# Fitting a nanobody to a strand and helix of MlaB

A site where a β-strand lies beside a helix poses two chemical problems at once. Exposed backbone and polar side chains need well-aligned partners to replace the water they lose, while hydrophobic side chains need a cover of matching shape. This was the problem on MlaB, the anti-anti-sigma factor of the ABC-type phospholipid uptake system of Shewanella.

Target sequence: MVEFVQQGNICHLKGRLSQDQVIALWPQRQSLLSQDTQILSLSELEYSDSAGVAFLLALVRQHATPLQLCSASAQLKKLIDLYDLQSFFSEEAN

Starting nanobody: ELQLVESGGGLVQAGGSLTVSCAASGFPISTYSVGWSRQAPGKERELVAMIERDGSIKYADTVEGRFTISRDNAKNTLYLQMNSLKPEDTAMYYCLALRTTEGGPFVKRRFYWGQGTQVTVSG

Folding the sequences together gives this model.
């Protein structure tokens, strides 16, 4: 299960984002975040796989303004390191 | 927790009709945006039809005029009536729901979907 919790210009992603969630959410990918979202917080994302990471990057790429990915969990950081994607993620929101 | 179970899929000849159903449990579907998506082999999942919380209905261009989405709030069931079926409509059809809740300064969006029902249209 995955949940999007919008609070101001921050959207908190909660739960799991793996291949099953990515496939199911793909048709709505352009409406998952408000246009004024500046930060996607990952501190409550409990699990992701490579499909989930690719989906996060797709959200960043399609967003009309710069979108910052912040506060990745230890599990997600291992995937980020494995695929050499550190430049797309921050420890904390700026 | 909302649970969604699709049924009514099967094999149908091109030009035929079929209705698929989605039984919901846990919460009233009247409080959700509800709809159908589908995924054909080798293709991306696509949205087919939605009933928004305000009652407005939207269809994908590829099915508009042929498919009708409806719901029965008393039975907590969502329907998709499919007419004039084409081989291109062959797919796994998924029921989906979106719950939006507001709590103080935040807006929560939670997505639900079922395991799907197969619709196969033979030419």

All structures and changes in binding described here were computed, and none was measured. Residues are numbered sequentially along each chain, without an antibody numbering scheme, and every replacement was in the binder.

## 1. F106Y, K108L and R110I

The CDR3 mutant F106Y, K108L and R110I ranked lower than the start. It added a hydroxyl and traded two positive charges for hydrocarbon. Neither design could be placed reliably on MlaB, so contacts could not explain the difference.

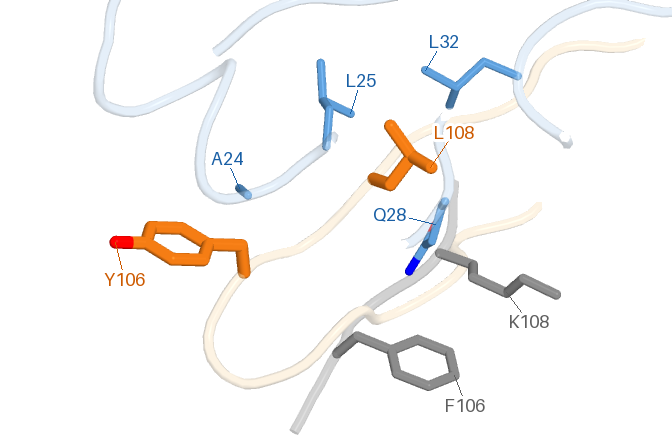
K108L and F106Y are shown with the old binder laid onto the new pose, old side chains in gray, new ones in orange and target A24, L25, Q28 and L32 in blue. Throughout, dashed lines are the polar contacts of just the one model drawn; a bond that most other predictions lack is treated as absent in the text.

## 2. F106T

F106T was predicted to destabilize the complex relative to the start. A large aromatic ring gave way to a small polar side chain, and the binding mode remained uncertain.

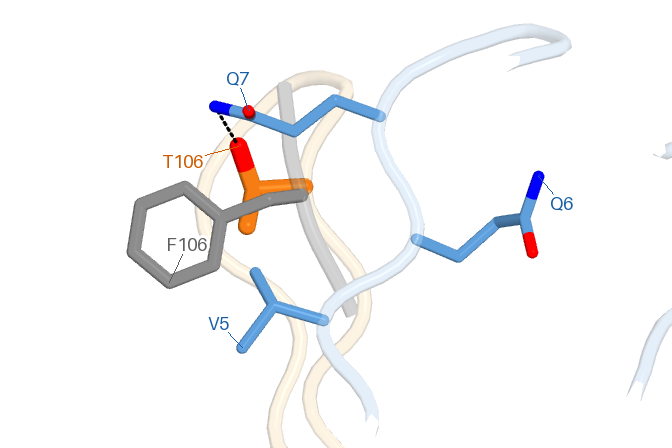
F106T is shown with target V5, Q6 and Q7.

## 3. K108Q

K108Q also ranked below the start. Glutamine kept much of lysine's reach but not its charge, which hinted that the charge was useful, although there was no dependable pose to identify a partner.

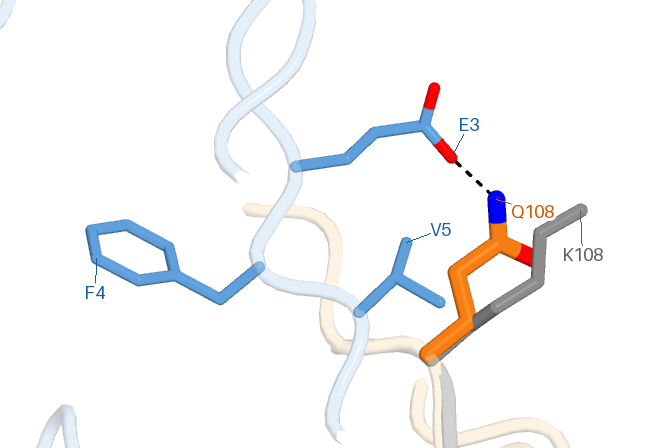
K108Q appears with target E3, F4 and V5.

## 4. F111I

With F111I, in CDR3, the ranking fell. The position stayed hydrophobic but lost its flat ring, so shape may have mattered. The docking was too uncertain to say more.

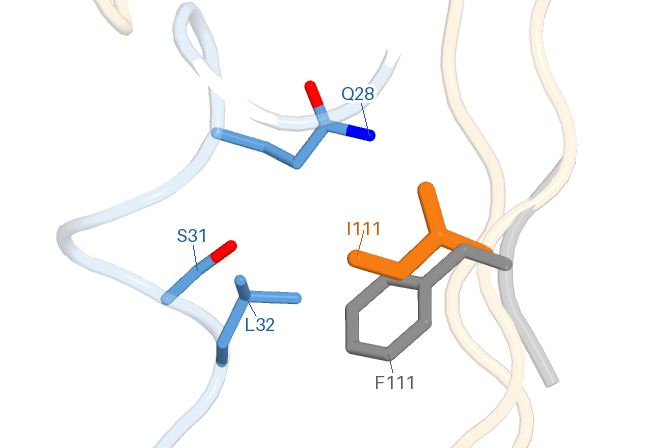
F111I is drawn with target Q28, S31 and L32, the old binder overlaid on the new pose.

## 5. R110I

On its own, R110I was predicted to destabilize the complex. A branched hydrocarbon was apparently a poor substitute for the long, charged arginine, though no trustworthy interface showed why.

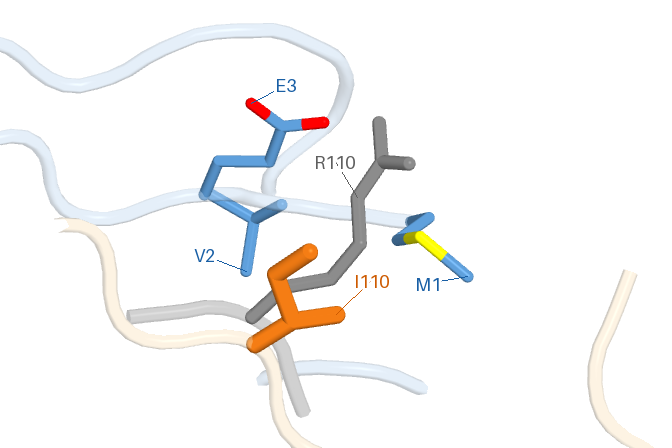
R110I is shown with target M1, V2 and E3.

## 6. V107L and F111L

The CDR3 pair V107L and F111L ranked lower than the start. One replacement removed a β-branched residue and the other an aromatic ring. With the pose unsettled and both made together, neither could be blamed individually.

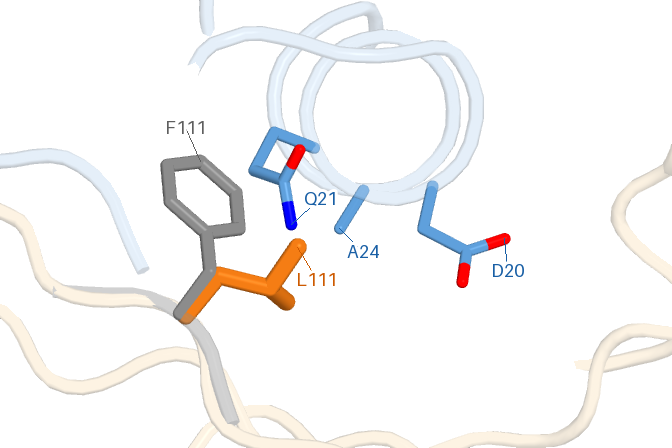
F111L appears with target D20, Q21 and A24, the old binder superposed on the new pose.

## 7. P105L, F106E and R109H

Predicted stability dropped with P105L, F106E and R109H. Together they lifted a proline's backbone restraint and made CDR3 less positive, without producing a well-defined complex.

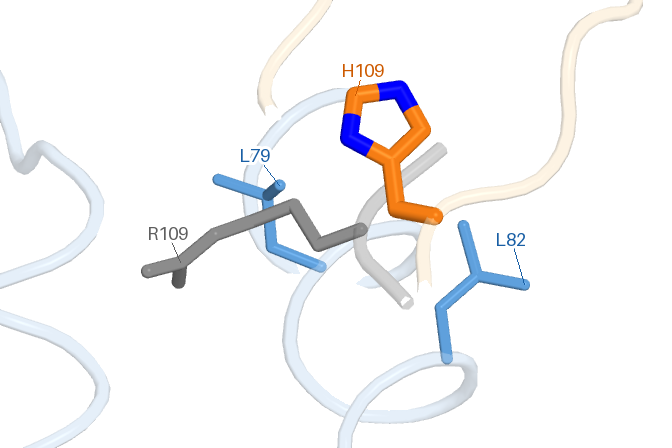
R109H is drawn with target L79 and L82, the old binder laid onto the new pose.

## 8. P28T, I29L and K108L

Combining P28T and I29L in CDR1 with K108L in CDR3 lowered the ranking. This fitted the earlier cost of losing binder K108, but the CDR1 replacements could have contributed, and the orientation on MlaB was still doubtful.

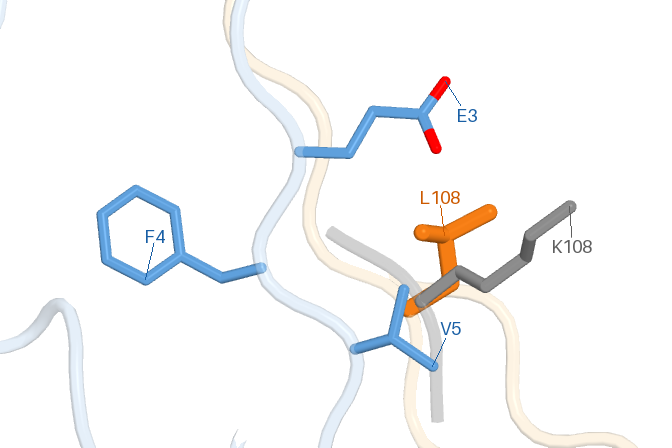
K108L is shown with target E3, F4 and V5.

## 9. V107Q and R109F

V107Q with R109F was predicted to destabilize the complex. A hydrophobic position became polar and a charged one aromatic, but no reliable contacts emerged to interpret.

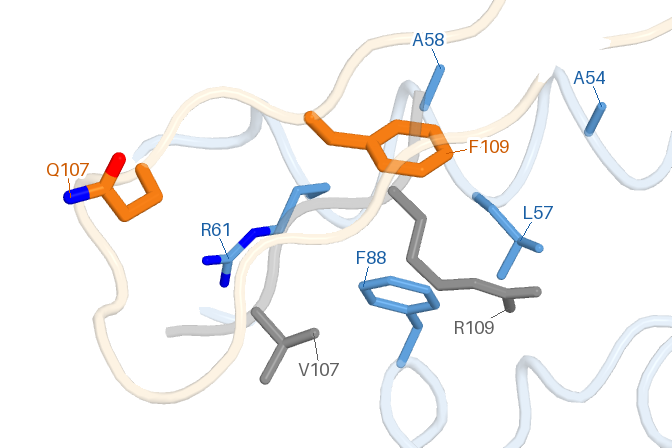
R109F and V107Q appear with target A54, L57, A58, R61 and F88, the old binder overlaid on the new pose.

## 10. R109L and F111L

The mutant carrying R109L and F111L ranked below the start. Leucines stood in for a charge and a ring, and the nanobody again had no convincing placement.

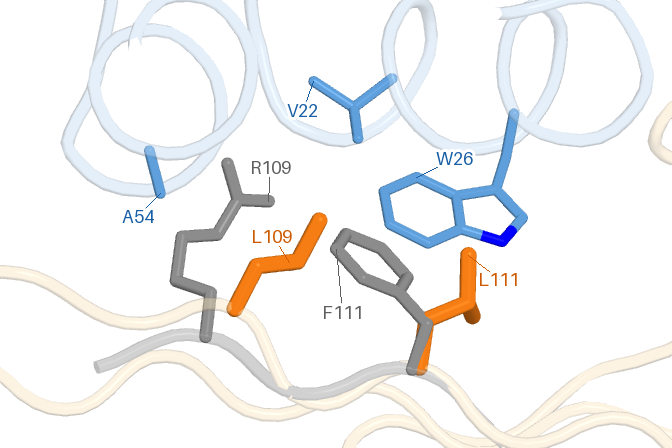
R109L and F111L are drawn with target V22, W26 and A54, the old binder superposed on the new pose.

## 11. V107Y and R110S

V107Y and R110S together ranked lower, leaving the start as the best design so far. The loop gained bulk at one position and lost an arginine at another, and its contacts stayed unresolved.

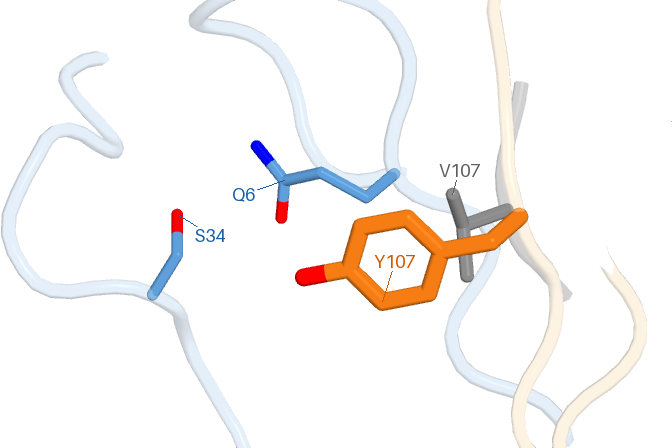
V107Y is shown with target Q6 and S34.

## 12. F111Y

F111Y was predicted to stabilize the complex greatly and became the best design so far. Where the parent had no reliable pose, binder Y111 now lay against target F4 on the strand, L25 on the helix, and Q28 and L32 in the following loop.

Tyrosine plausibly suited this mixed surface because its ring could cover the phenylalanine and leucines while its hydroxyl tolerated a polar rim or water. That hydroxyl was the only chemical difference, yet no hydrogen bond was assigned to it, so the contacts only partly explained the size of the gain.

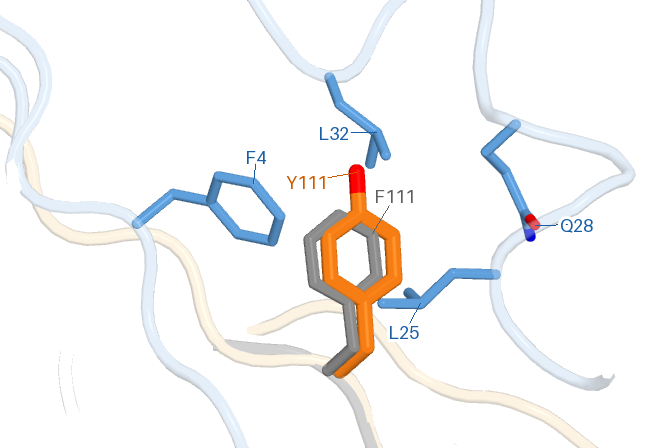
F111Y appears with target F4, L25, Q28 and L32.

## 13. P105L and F106K

Added to the Y111 design, P105L and F106K ranked higher, and both were kept. Binder P105 had only grazed target Q6 and Q7, and leucine extended that light contact to G8. Binder K106 rested against target V5 and Q7 as phenylalanine had, perhaps using its methylene groups while leaving the charge in water.

Elsewhere, binder Y111 gained a backbone hydrogen bond with the backbone of target V2, and binder R109 lost its packing against target F4. The loop may have settled differently along the strand, but neither replacement could be credited alone.

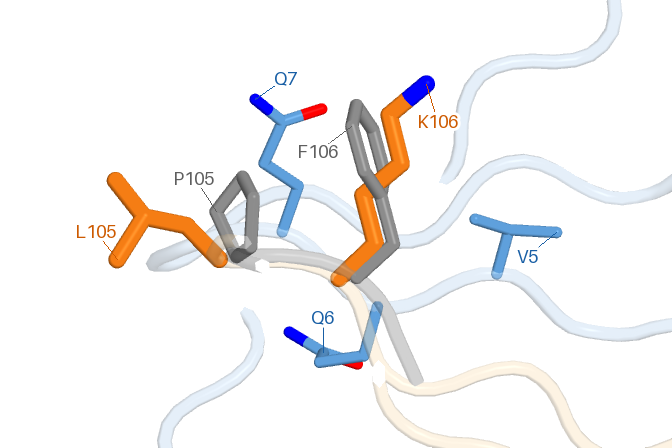
F106K and P105L are shown with target V5, Q6 and Q7.

## 14. V107I

V107I left the ranking essentially unchanged and was not carried forward. Both residues made the same main-chain hydrogen bond with target Q6. Both are also β-branched and comfortable in an extended chain, which probably explained why an extra carbon mattered so little.

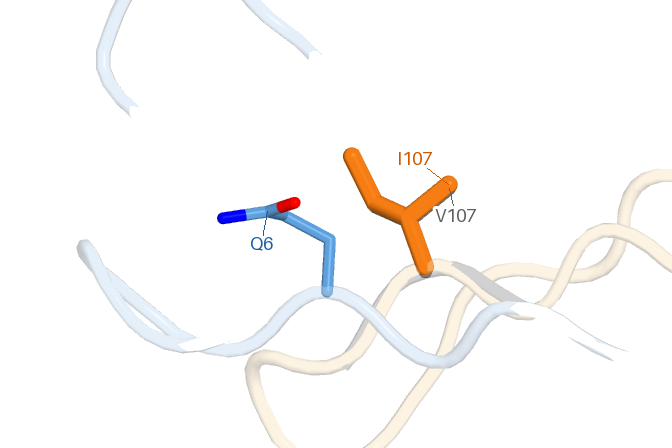
V107I is drawn with target Q6.

## 15. K108Q and R110H

K108Q with R110H was predicted to destabilize the complex severely, and the pair was dropped. In the best design so far, binder K108 lay against target E3 and V5, while binder R110 touched target M1 and formed a salt bridge with E3. The mutant no longer had a dependable pose.

Glutamine is neutral, and histidine is shorter than arginine and mostly uncharged at neutral pH, so loss of positive charge around target E3 was a likely cause. The two effects were not separated here, although K108Q and R110I had each ranked lower in the starting background.

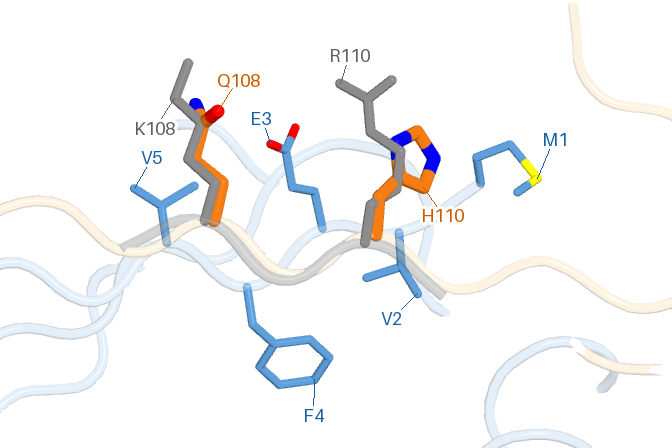
K108Q and R110H appear with target M1, V2, E3, F4 and V5.

## 16. Y32L, G104P and K106S

Y32L, G104P and K106S together ranked higher than mutant 13 and were retained. Binder positions 32, in CDR1, and 104, in CDR3, made no persistent target contact before or after. At 106, the shorter serine kept the contact with target Q7 and gave up that with V5.

These contacts did not account for the gain. Proline in place of glycine may have reduced the cost of ordering CDR3, but no mutant isolated that effect.

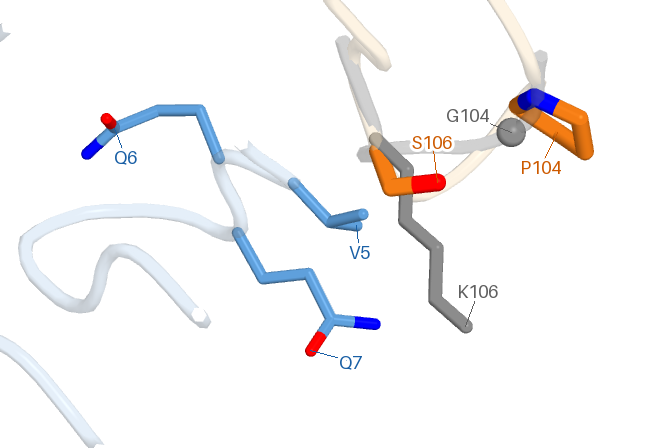
K106S and G104P are shown with target V5, Q6 and Q7.

## The final design and what MlaB asks of a binder

Mutant 16 was the best overall and ranked far above the start, from which it differed by Y32L, G104P, P105L, F106S and F111Y.

Final sequence: ELQLVESGGGLVQAGGSLTVSCAASGFPISTLSVGWSRQAPGKERELVAMIERDGSIKYADTVEGRFTISRDNAKNTLYLQMNSLKPEDTAMYYCLALRTTEGPLSVKRRYYWGQGTQVTVSG

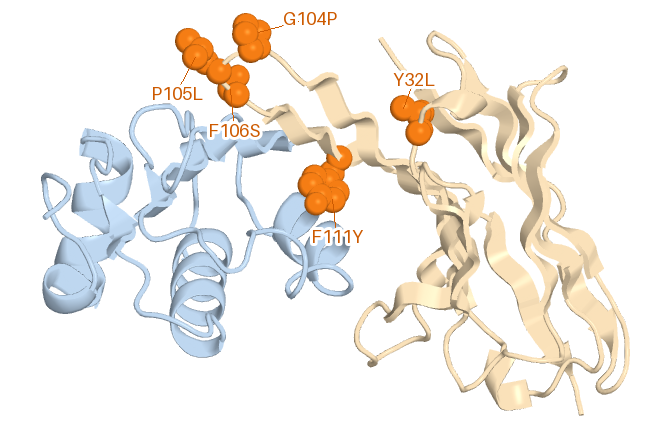
The whole final complex is shown with the target in pale blue, the binder in pale orange and side chains that differ from the start as orange spheres.

In this confidently predicted interface, CDR3 ran along the target's N-terminal strand. Binder V107, R109 and Y111 paired backbone to backbone with target Q6, F4 and V2, respectively, in the pattern of an antiparallel β-sheet. Binder R109 also hydrogen-bonded to the backbone of target L32.

The framework covered the helix and the start of the next loop. Binder W113 lay against target Q21, A24 and L25, and binder E44 hydrogen-bonded to target W26. Binder R45 met target A24 and P27, with binder L47 also touching that proline. These framework positions were never varied, so their preferences remained untested.

The predictions favored a binder that paired with the strand and placed tyrosine at 111 against target F4, L25, Q28 and L32. They also favored long, positive side chains at 108 and 110, around target E3. Valine and isoleucine served equally at 107. Arginine was the safest choice at 109, though it was replaced only alongside other residues. Position 106 depended on context: threonine ranked lower in the starting design, whereas lysine and serine each appeared in improved combinations. The replacements to avoid, on these predictions, were aliphatic residues at 111 and neutral ones at 108 or 110.